Researcher: What is the target, and where does the binder sit?

Modeller: It is the alpha chain of allophycocyanin, a cyanobacterial light-harvesting protein. A two-helix minibinder lies across a largely hydrophobic, helical surface with charged edges. All structures and effects on binding here are a prediction model's estimates, not measurements.

Researcher: The target sequence is MFKPLTRLTIDADGRYATDQELQFLQDFLDTAETRVSAYEKIRDNEEQIIHRWEAQKRSLPQDTFHMGDRDVTEICRRDMTNVFRCSITAILFGDLDRLREGLLIWYQTIVRAYNYTEYAKISYKVIQETVKDFLEPDEVAMVLPALKLDHTILSS

The starting binder is MISKKIFKNLLKFLTKLADYIFEMALNWDSDGSNPKEFKKAFKEFIKVAEKFLEFFEKKKKEKK

In silico complex, binder last:
């Protein structure tokens, strides 16, 4: 949404836009109801979603709550909450580029610096299953691309 | 012409409104304190965007 909109403001100076240049806005309008529904459900259920995600993570055989002797439960919850908010807000406008460039590339360096990559791999995979309990199938399909992008970048 | 300049100004307005809504959408409290302002603003963006597209489709048909 944001890059095409900004580009069009520059390129359409002194002329009207073409149908092709406006297609991104039509595509956004066609999906906006589903996007806002997914956003509102996640916002309204954030605490329940994060608690269920944490419980699902805890049911796995791999310990993702300790790094050596250090308890990282609160760090992981805080980070998941922050990334999850950015991801669903990016879906609201259908803008994965803003998610990648505004958060994920930067946060990837933090994950690597603290050696959290394997924990991120599990954390950002589990959240993809967790959201299915709170969303309709078409809402899940709308959100998954952002959550998969989180997993891909942060587990690398 | 004036209509081409108005077109550019409407695009700038849509861009600024989208940025404003994005910042609101990102900053909810645990009790959802932004939902009413956000929902109204997002619905307004949708309405403005729809009228923007309808206006310029009508404008193109009239000019051929």
């Amino acid at each position: 949404m944001f890059k095409p909109l900004t580009r069009l403001t520059i390129d359409a100076d002194g002329r009207y836009a073409t149908d092709q240049e406006l297609q991104f806005l039509q595509d956004f309008l066609d999906t906006a109801e589903t996007r806002v529904s997914a956003y509102e459900k996640i916002r309204d259920n954030e605490e329940q979603i994060i608690h269920r995600w944490e419980a699902q993570k805890r049911s796995l055989p791999q310990d993702t709550f300790h790094m050596g002797d250090r308890d990282v439960t609160e760090i992981c919850r805080r980070d998941m909450t922050n990334v999850f908010r950015c991801s669903i807000t990016a879906i609201l406008f259908g803008d994965l580029d803003r998610l990648r460039e505004g958060l994920l590339i930067w946060y990837q360096t933090i994950v690597r610096a603290y050696n959290y990559t394997e924990y991120a791999k599990i954390s950002y995979k589990v959240i993809q299953e967790t959201v299915k309990d709170f969303l309709e199938p078409d809402e899940v399909a709308m959100v998954l691309p952002a959550l998969k992008l989180d997993h891909t970048i942060l587990s690398s | 012409m004036i209509s081409k300049k108005i077109f550019k100004n409407l695009l700038k307005f849509l861009t600024k409104l989208a940025d404003y809504i994005f910042e609101m959408a990102l900053n909810w409290d645990s009790d959802g304190s932004n939902p009413k302002e956000f929902k109204k603003a997002f619905k307004e963006f949708i309405k403005v965007a729809e009228k923007f597209l309808e206006f310029f489709e009508k404008k193109k048909k009239e000019k051929k």

What does Phe22Met+Ala49Gln do in the first trial?

Modeller: It gives a predicted loss. Met22 keeps the ring's neighbours, target Phe2, Thr89, Phe93 and Arg98, while Gln49 adds target Phe28 to Leu25 and Leu29. A polar amide may suit that greasy patch poorly, but either mutation could be responsible.

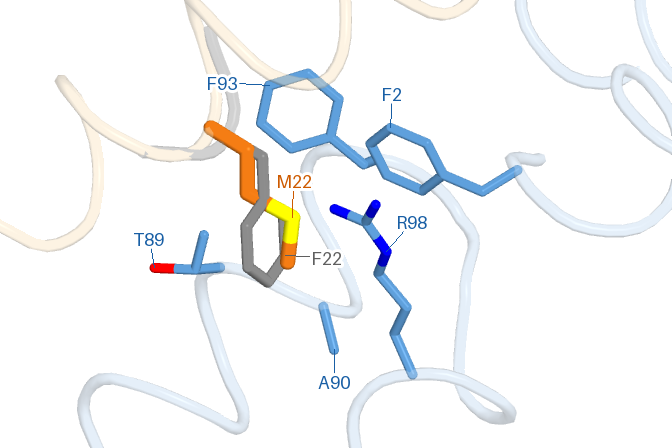
Phe22Met near target Phe2, Thr89, Phe93 and Arg98, with the old side chain gray, the new one orange and target residues blue. Each close-up shows one of several predicted models, with close polar atoms joined by dashes; only those that persist from model to model count as bonds in the text.

Researcher: And Phe38Leu+Phe45Trp?

Modeller: Predicted affinity decreases. Leu38 still meets target Tyr39 and Leu92, and Trp45 still meets Phe28 and Phe93, but binder Ala49 loses target Leu25. The altered sizes perhaps fit less snugly. The starting design stays.

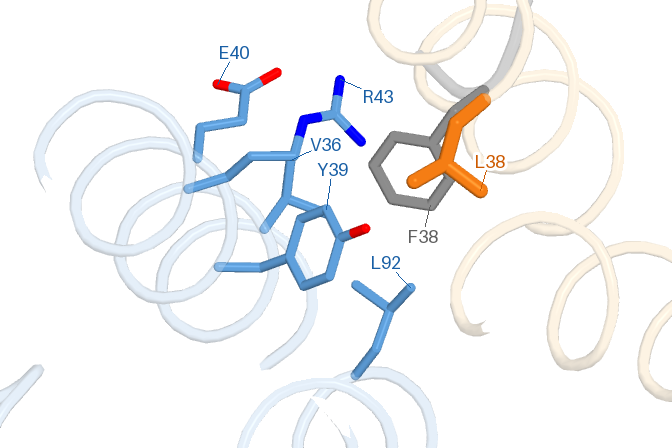
Phe38Leu beside target Tyr39 and Leu92.

Researcher: What about Ala18His+Lys39Arg?

Modeller: The pair is predicted to boost binding and becomes the best design so far. Ala18 touches target Phe2 and Phe93; histidine also reaches Met1 and Leu5 and hydrogen-bonds to Asp95. Arg39 keeps lysine's salt bridge to target Glu40, adds one to Glu33 and rests on Val36. Both plausibly help by reaching acidic groups at the edge of the hydrophobic surface.

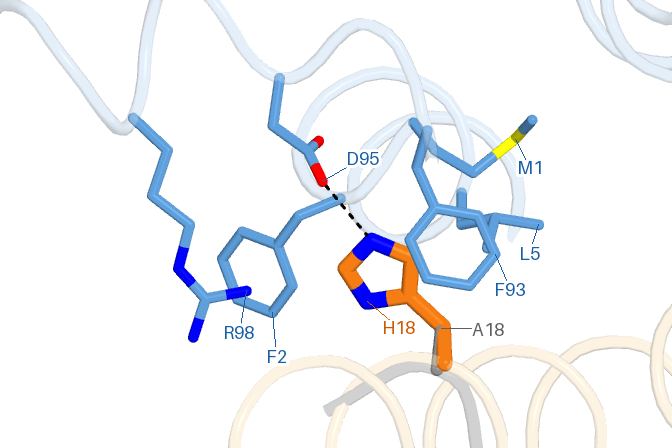
Ala18His among target Met1, Phe2, Leu5, Phe93 and Asp95.

Researcher: On that design, how does Thr15Leu+Pro35Lys+Glu44Ala fare?

Modeller: Predicted affinity is about level, so these are not kept. Leu15 adds target Leu5 to Phe2, and Lys35 pairs with target Asp44 but approaches the like-charged Arg43. Binder position 44 has no steady contact either way. Binder Arg39 loses Glu33 and Val36, possibly offsetting any benefit.

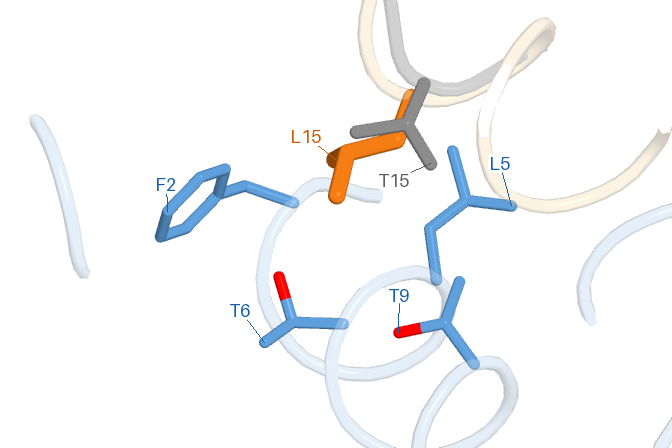
Thr15Leu near target Phe2, Leu5 and Thr9.

Researcher: And Met1Asp+Phe7Tyr+Thr15Leu?

Modeller: Binding is predicted to hold steady, and the best design so far stands. Tyr7 retains the packing on target Tyr16 and Ala17 and adds a hydrogen bond to the Ala17 backbone. Leu15 again reaches Leu5, while binder position 1 stays off the interface. The extra contacts bring no evident net benefit.

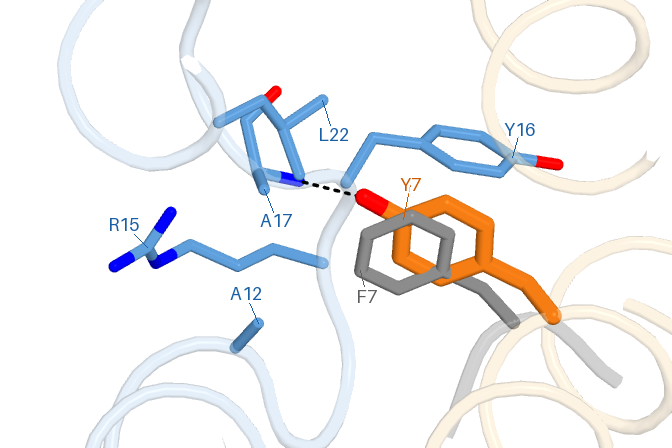
Phe7Tyr beside target Tyr16 and Ala17.

Researcher: What happens with Phe7Tyr+Ile21Thr?

Modeller: There is a large predicted loss. Tyr7 has no steady contact here, and binder Lys4, Lys8 and Leu11 lose packing too. Thr21 still touches target Phe93, but is smaller and more polar than isoleucine. Since Tyr7 is tolerated in the previous trial, I suspect the threonine.

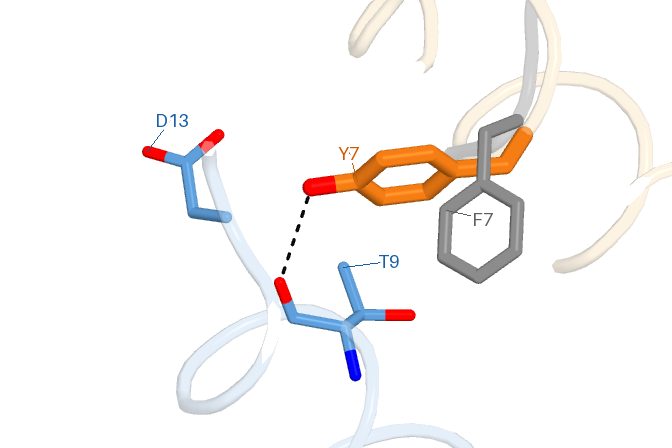
Phe7Tyr with target Thr9 and Asp13, the old binder laid onto the new pose.

Researcher: And Lys8Leu+Thr15Ile+Trp28Glu?

Modeller: Predicted affinity falls sharply, and the binder cannot be placed reliably. Lys8 ordinarily forms a salt bridge with target Asp13, and Thr15 touches Phe2. Trp28 lies against target Tyr39, Arg43 and Arg85 and hydrogen-bonds to Glu46. Glutamate would remove that broad ring and put like charges together, a plausible cause among the three.

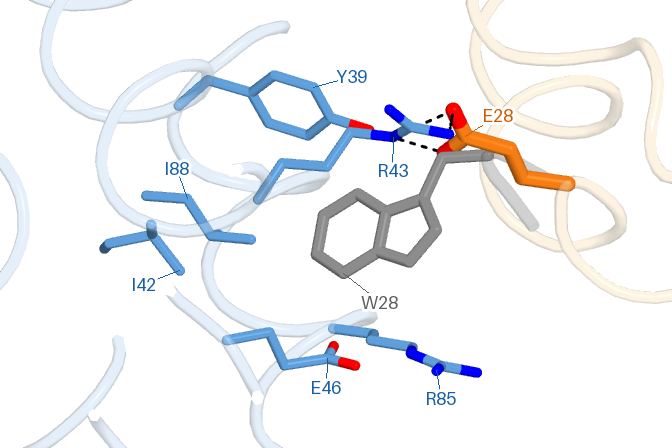
Trp28Glu amid target Tyr39, Arg43, Glu46 and Arg85.

Researcher: How about Ile21Thr+Phe22Ile?

Modeller: These are predicted to diminish binding greatly, leaving no trustworthy placement. In the best design so far, Ile21 covers target Phe93, and Phe22 meets Thr89 and Arg98. Both trials containing Thr21 fare badly, suggesting that Phe93 needs a nonpolar partner there.

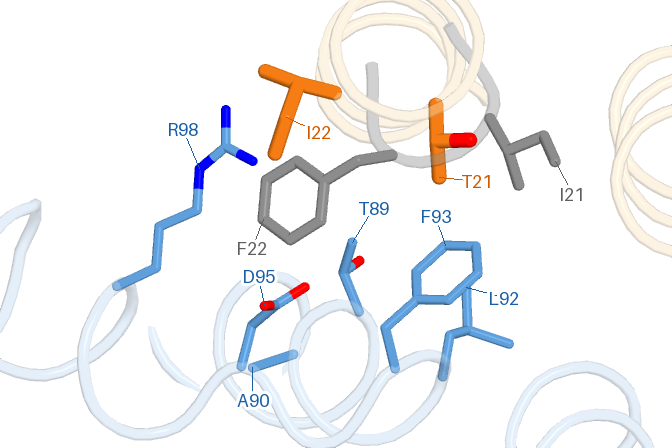
Ile21Thr+Phe22Ile near target Thr89, Phe93 and Arg98, the variant laid onto the earlier design's pose.

Researcher: What does Phe7Tyr+Trp28Pro give?

Modeller: A steep predicted loss, again without a dependable binding position. Phe7 normally rests on target Tyr16 and Ala17, where tyrosine can also fit. Proline is the likelier problem: it cannot replace tryptophan's surface or its hydrogen bond to target Glu46, and it constrains the binder's loop.

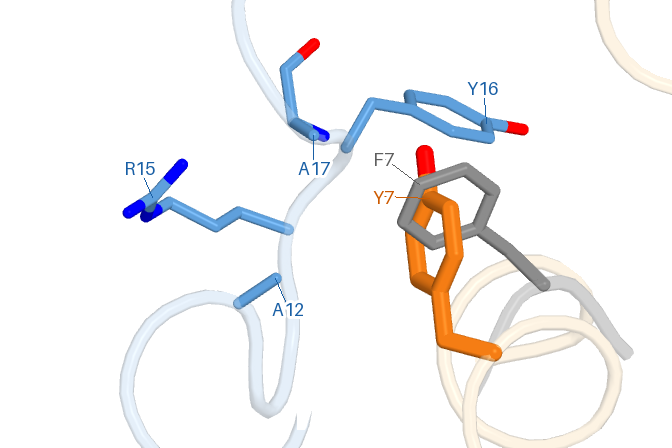
Phe7Tyr near target Tyr16 and Ala17, the variant laid onto the earlier design's pose.

Researcher: And Phe7Tyr+Phe22Ile+Phe56Val?

Modeller: Predicted affinity increases, making this the best design so far. Tyr7 packs on target Ala12 and Tyr16 and hydrogen-bonds to the Ala17 backbone. Ile22 keeps Thr89 and trades Arg98 for Phe93, a natural hydrophobic partner. Val56 keeps Leu22 but releases Tyr16 and Ala17, perhaps leaving room for Tyr7. The credit belongs to the combination, though Ile22's presence here strengthens the earlier suspicion of Thr21.

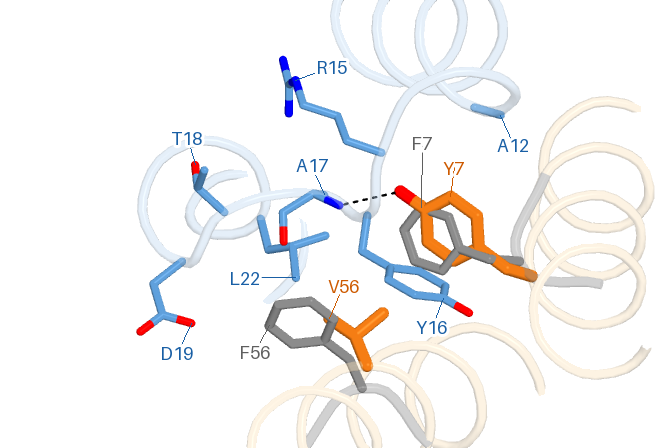
Phe7Tyr+Phe56Val around target Ala12, Tyr16, Ala17 and Leu22.

Researcher: From there, what about Phe45Ile+Lys59Val+Lys60Ser?

Modeller: Modelled binding weakens greatly, and no convincing complex emerges. Phe45 spans target Met1, Leu25, Phe28 and Phe93, a patch isoleucine may be too small to fill. The mutations also remove Lys59, which leans on target Tyr16, and Lys60, which pairs with Asp19, so the blame cannot be divided.

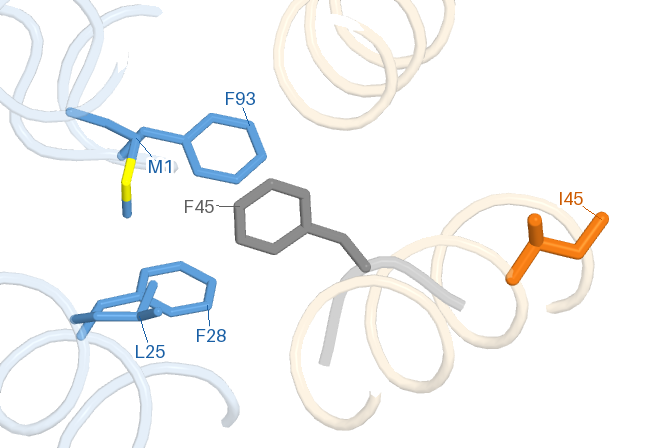
Phe45Ile among target Met1, Leu25, Phe28 and Phe93, the variant laid onto the earlier design's pose.

Researcher: And Trp28Phe+Asp29Glu?

Modeller: They bring a large predicted loss. Phe28 retains target Arg43, Arg85 and Ile88, but loses Tyr39 and Glu46, lacking tryptophan's hydrogen-bond donor. Asp29 pairs with target Arg85 near the like-charged Glu46; Glu29 instead pairs with Arg98 and touches Cys86 and Thr89. Even an aromatic substitute may be insufficient at 28, although the shifted salt bridge could contribute.

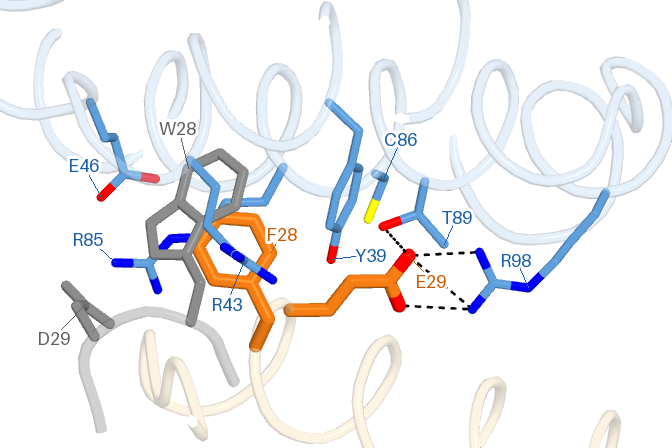
Trp28Phe+Asp29Glu with target Tyr39, Arg43, Glu46, Arg85 and Arg98.

Researcher: What comes of Tyr7Leu+Arg39Leu?

Modeller: Predicted affinity drops heavily, and the binder shifts. Leu7 meets target Leu5 and Leu8 instead of Ala12 and Tyr16, with no hydrogen bond to Ala17. Leu39 touches target Tyr39, Glu40 and Leu92 but cannot form arginine's salt bridges. Those polar links may be what holds the binder in register.

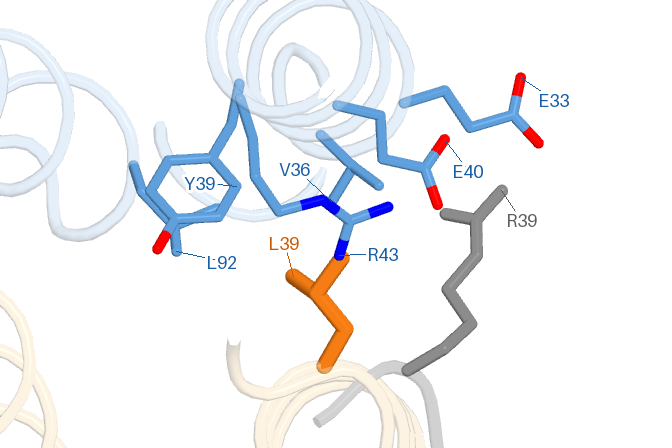
Arg39Leu near target Glu33, Tyr39, Glu40 and Leu92.

Researcher: How does Thr15Leu+Glu50Lys compare?

Modeller: Little changes in predicted binding, so neither is kept. Threonine only grazes target Leu5 and Thr9, whereas Leu15 settles on Phe2 and Leu5. Position 50 touches target Leu29 with either charge, suggesting that charge matters little there.

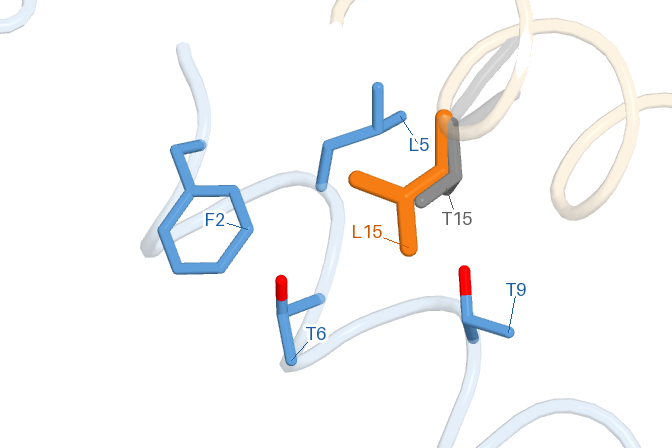
Thr15Leu beside target Phe2, Leu5 and Thr9.

Researcher: And Ser30Gln+Pro35Lys?

Modeller: The prediction is essentially a tie, and the best design so far stands. Position 30 makes no lasting contact either way. Proline just brushes target Arg43, while Lys35 lies against Glu40 and Arg43 and pairs with Asp44. An exposed salt bridge may be worth little in competition with water.

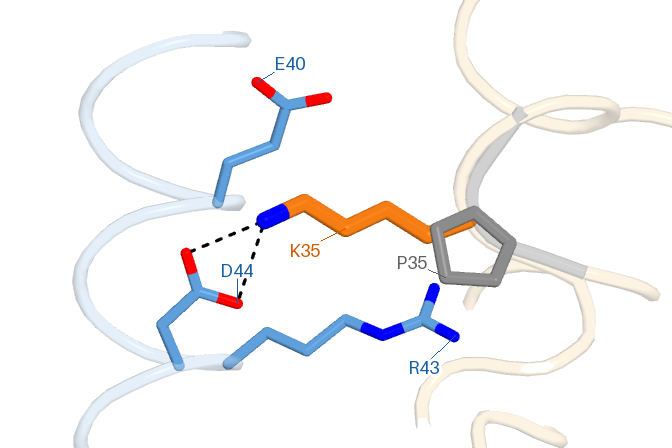
Pro35Lys with target Glu40, Arg43 and Asp44.

Researcher: What about Pro35Lys+Glu50Lys?

Modeller: Predicted affinity stays about the same, and the pair is dropped. Lys35 again reaches target Arg43 and Asp44, and Lys50 keeps glutamate's contact with Leu29. Both positions appear tolerant.

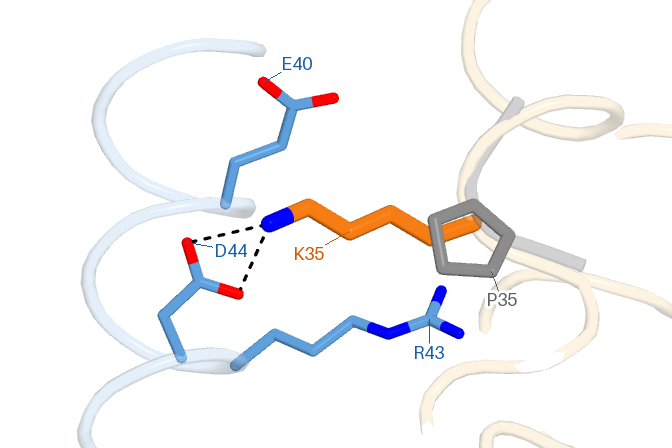
Pro35Lys near target Arg43 and Asp44.

Researcher: Which design is best overall?

Modeller: The one carrying Phe7Tyr+Ala18His+Phe22Ile+Lys39Arg+Phe56Val, with a large predicted gain over the start and a confidently modelled interface.

Its sequence is MISKKIYKNLLKFLTKLHDYIIEMALNWDSDGSNPKEFRKAFKEFIKVAEKFLEFVEKKKKEKK

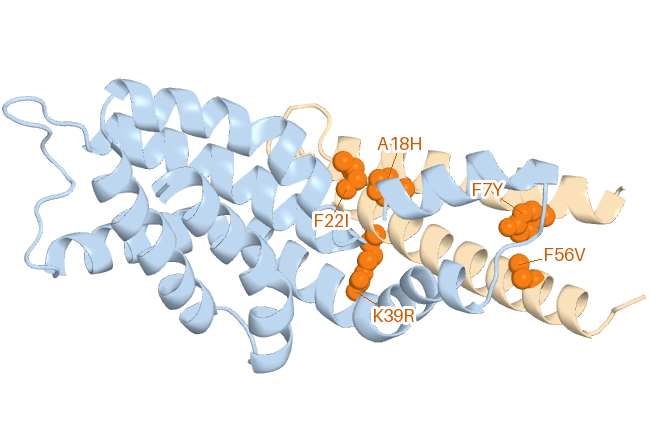
The final complex, with the target pale blue, the binder pale orange and side chains differing from the start as orange spheres.

Researcher: So what does this target want from a binder?

Modeller: The predictions favor a hydrophobic core: binder Ile21 and Ile22 against target Phe93, and phenylalanines at 38, 42 and 45 covering target Tyr39, Leu92, Phe28 and Phe93. Binder Ile46, Ala49, Leu53 and Val56 extend it along target Leu29, Leu25 and Leu22.

Around that core they favor side chains that both pack and make polar bonds: Trp28 to target Glu46, His18 to Asp95, Tyr7 to the Ala17 backbone, and Arg39 to Glu33 and Glu40. Binder Lys8 and Lys60 supply positive charge for target Asp13 and Asp19.

Since the mutations come in groups, the cautions are inferences: avoid replacing Trp28, making position 21 polar, resizing the core phenylalanines or stripping out those polar links. Extra contacts at binder positions 15 and 35, or reversing the charge at 50, bring no clear predicted gain.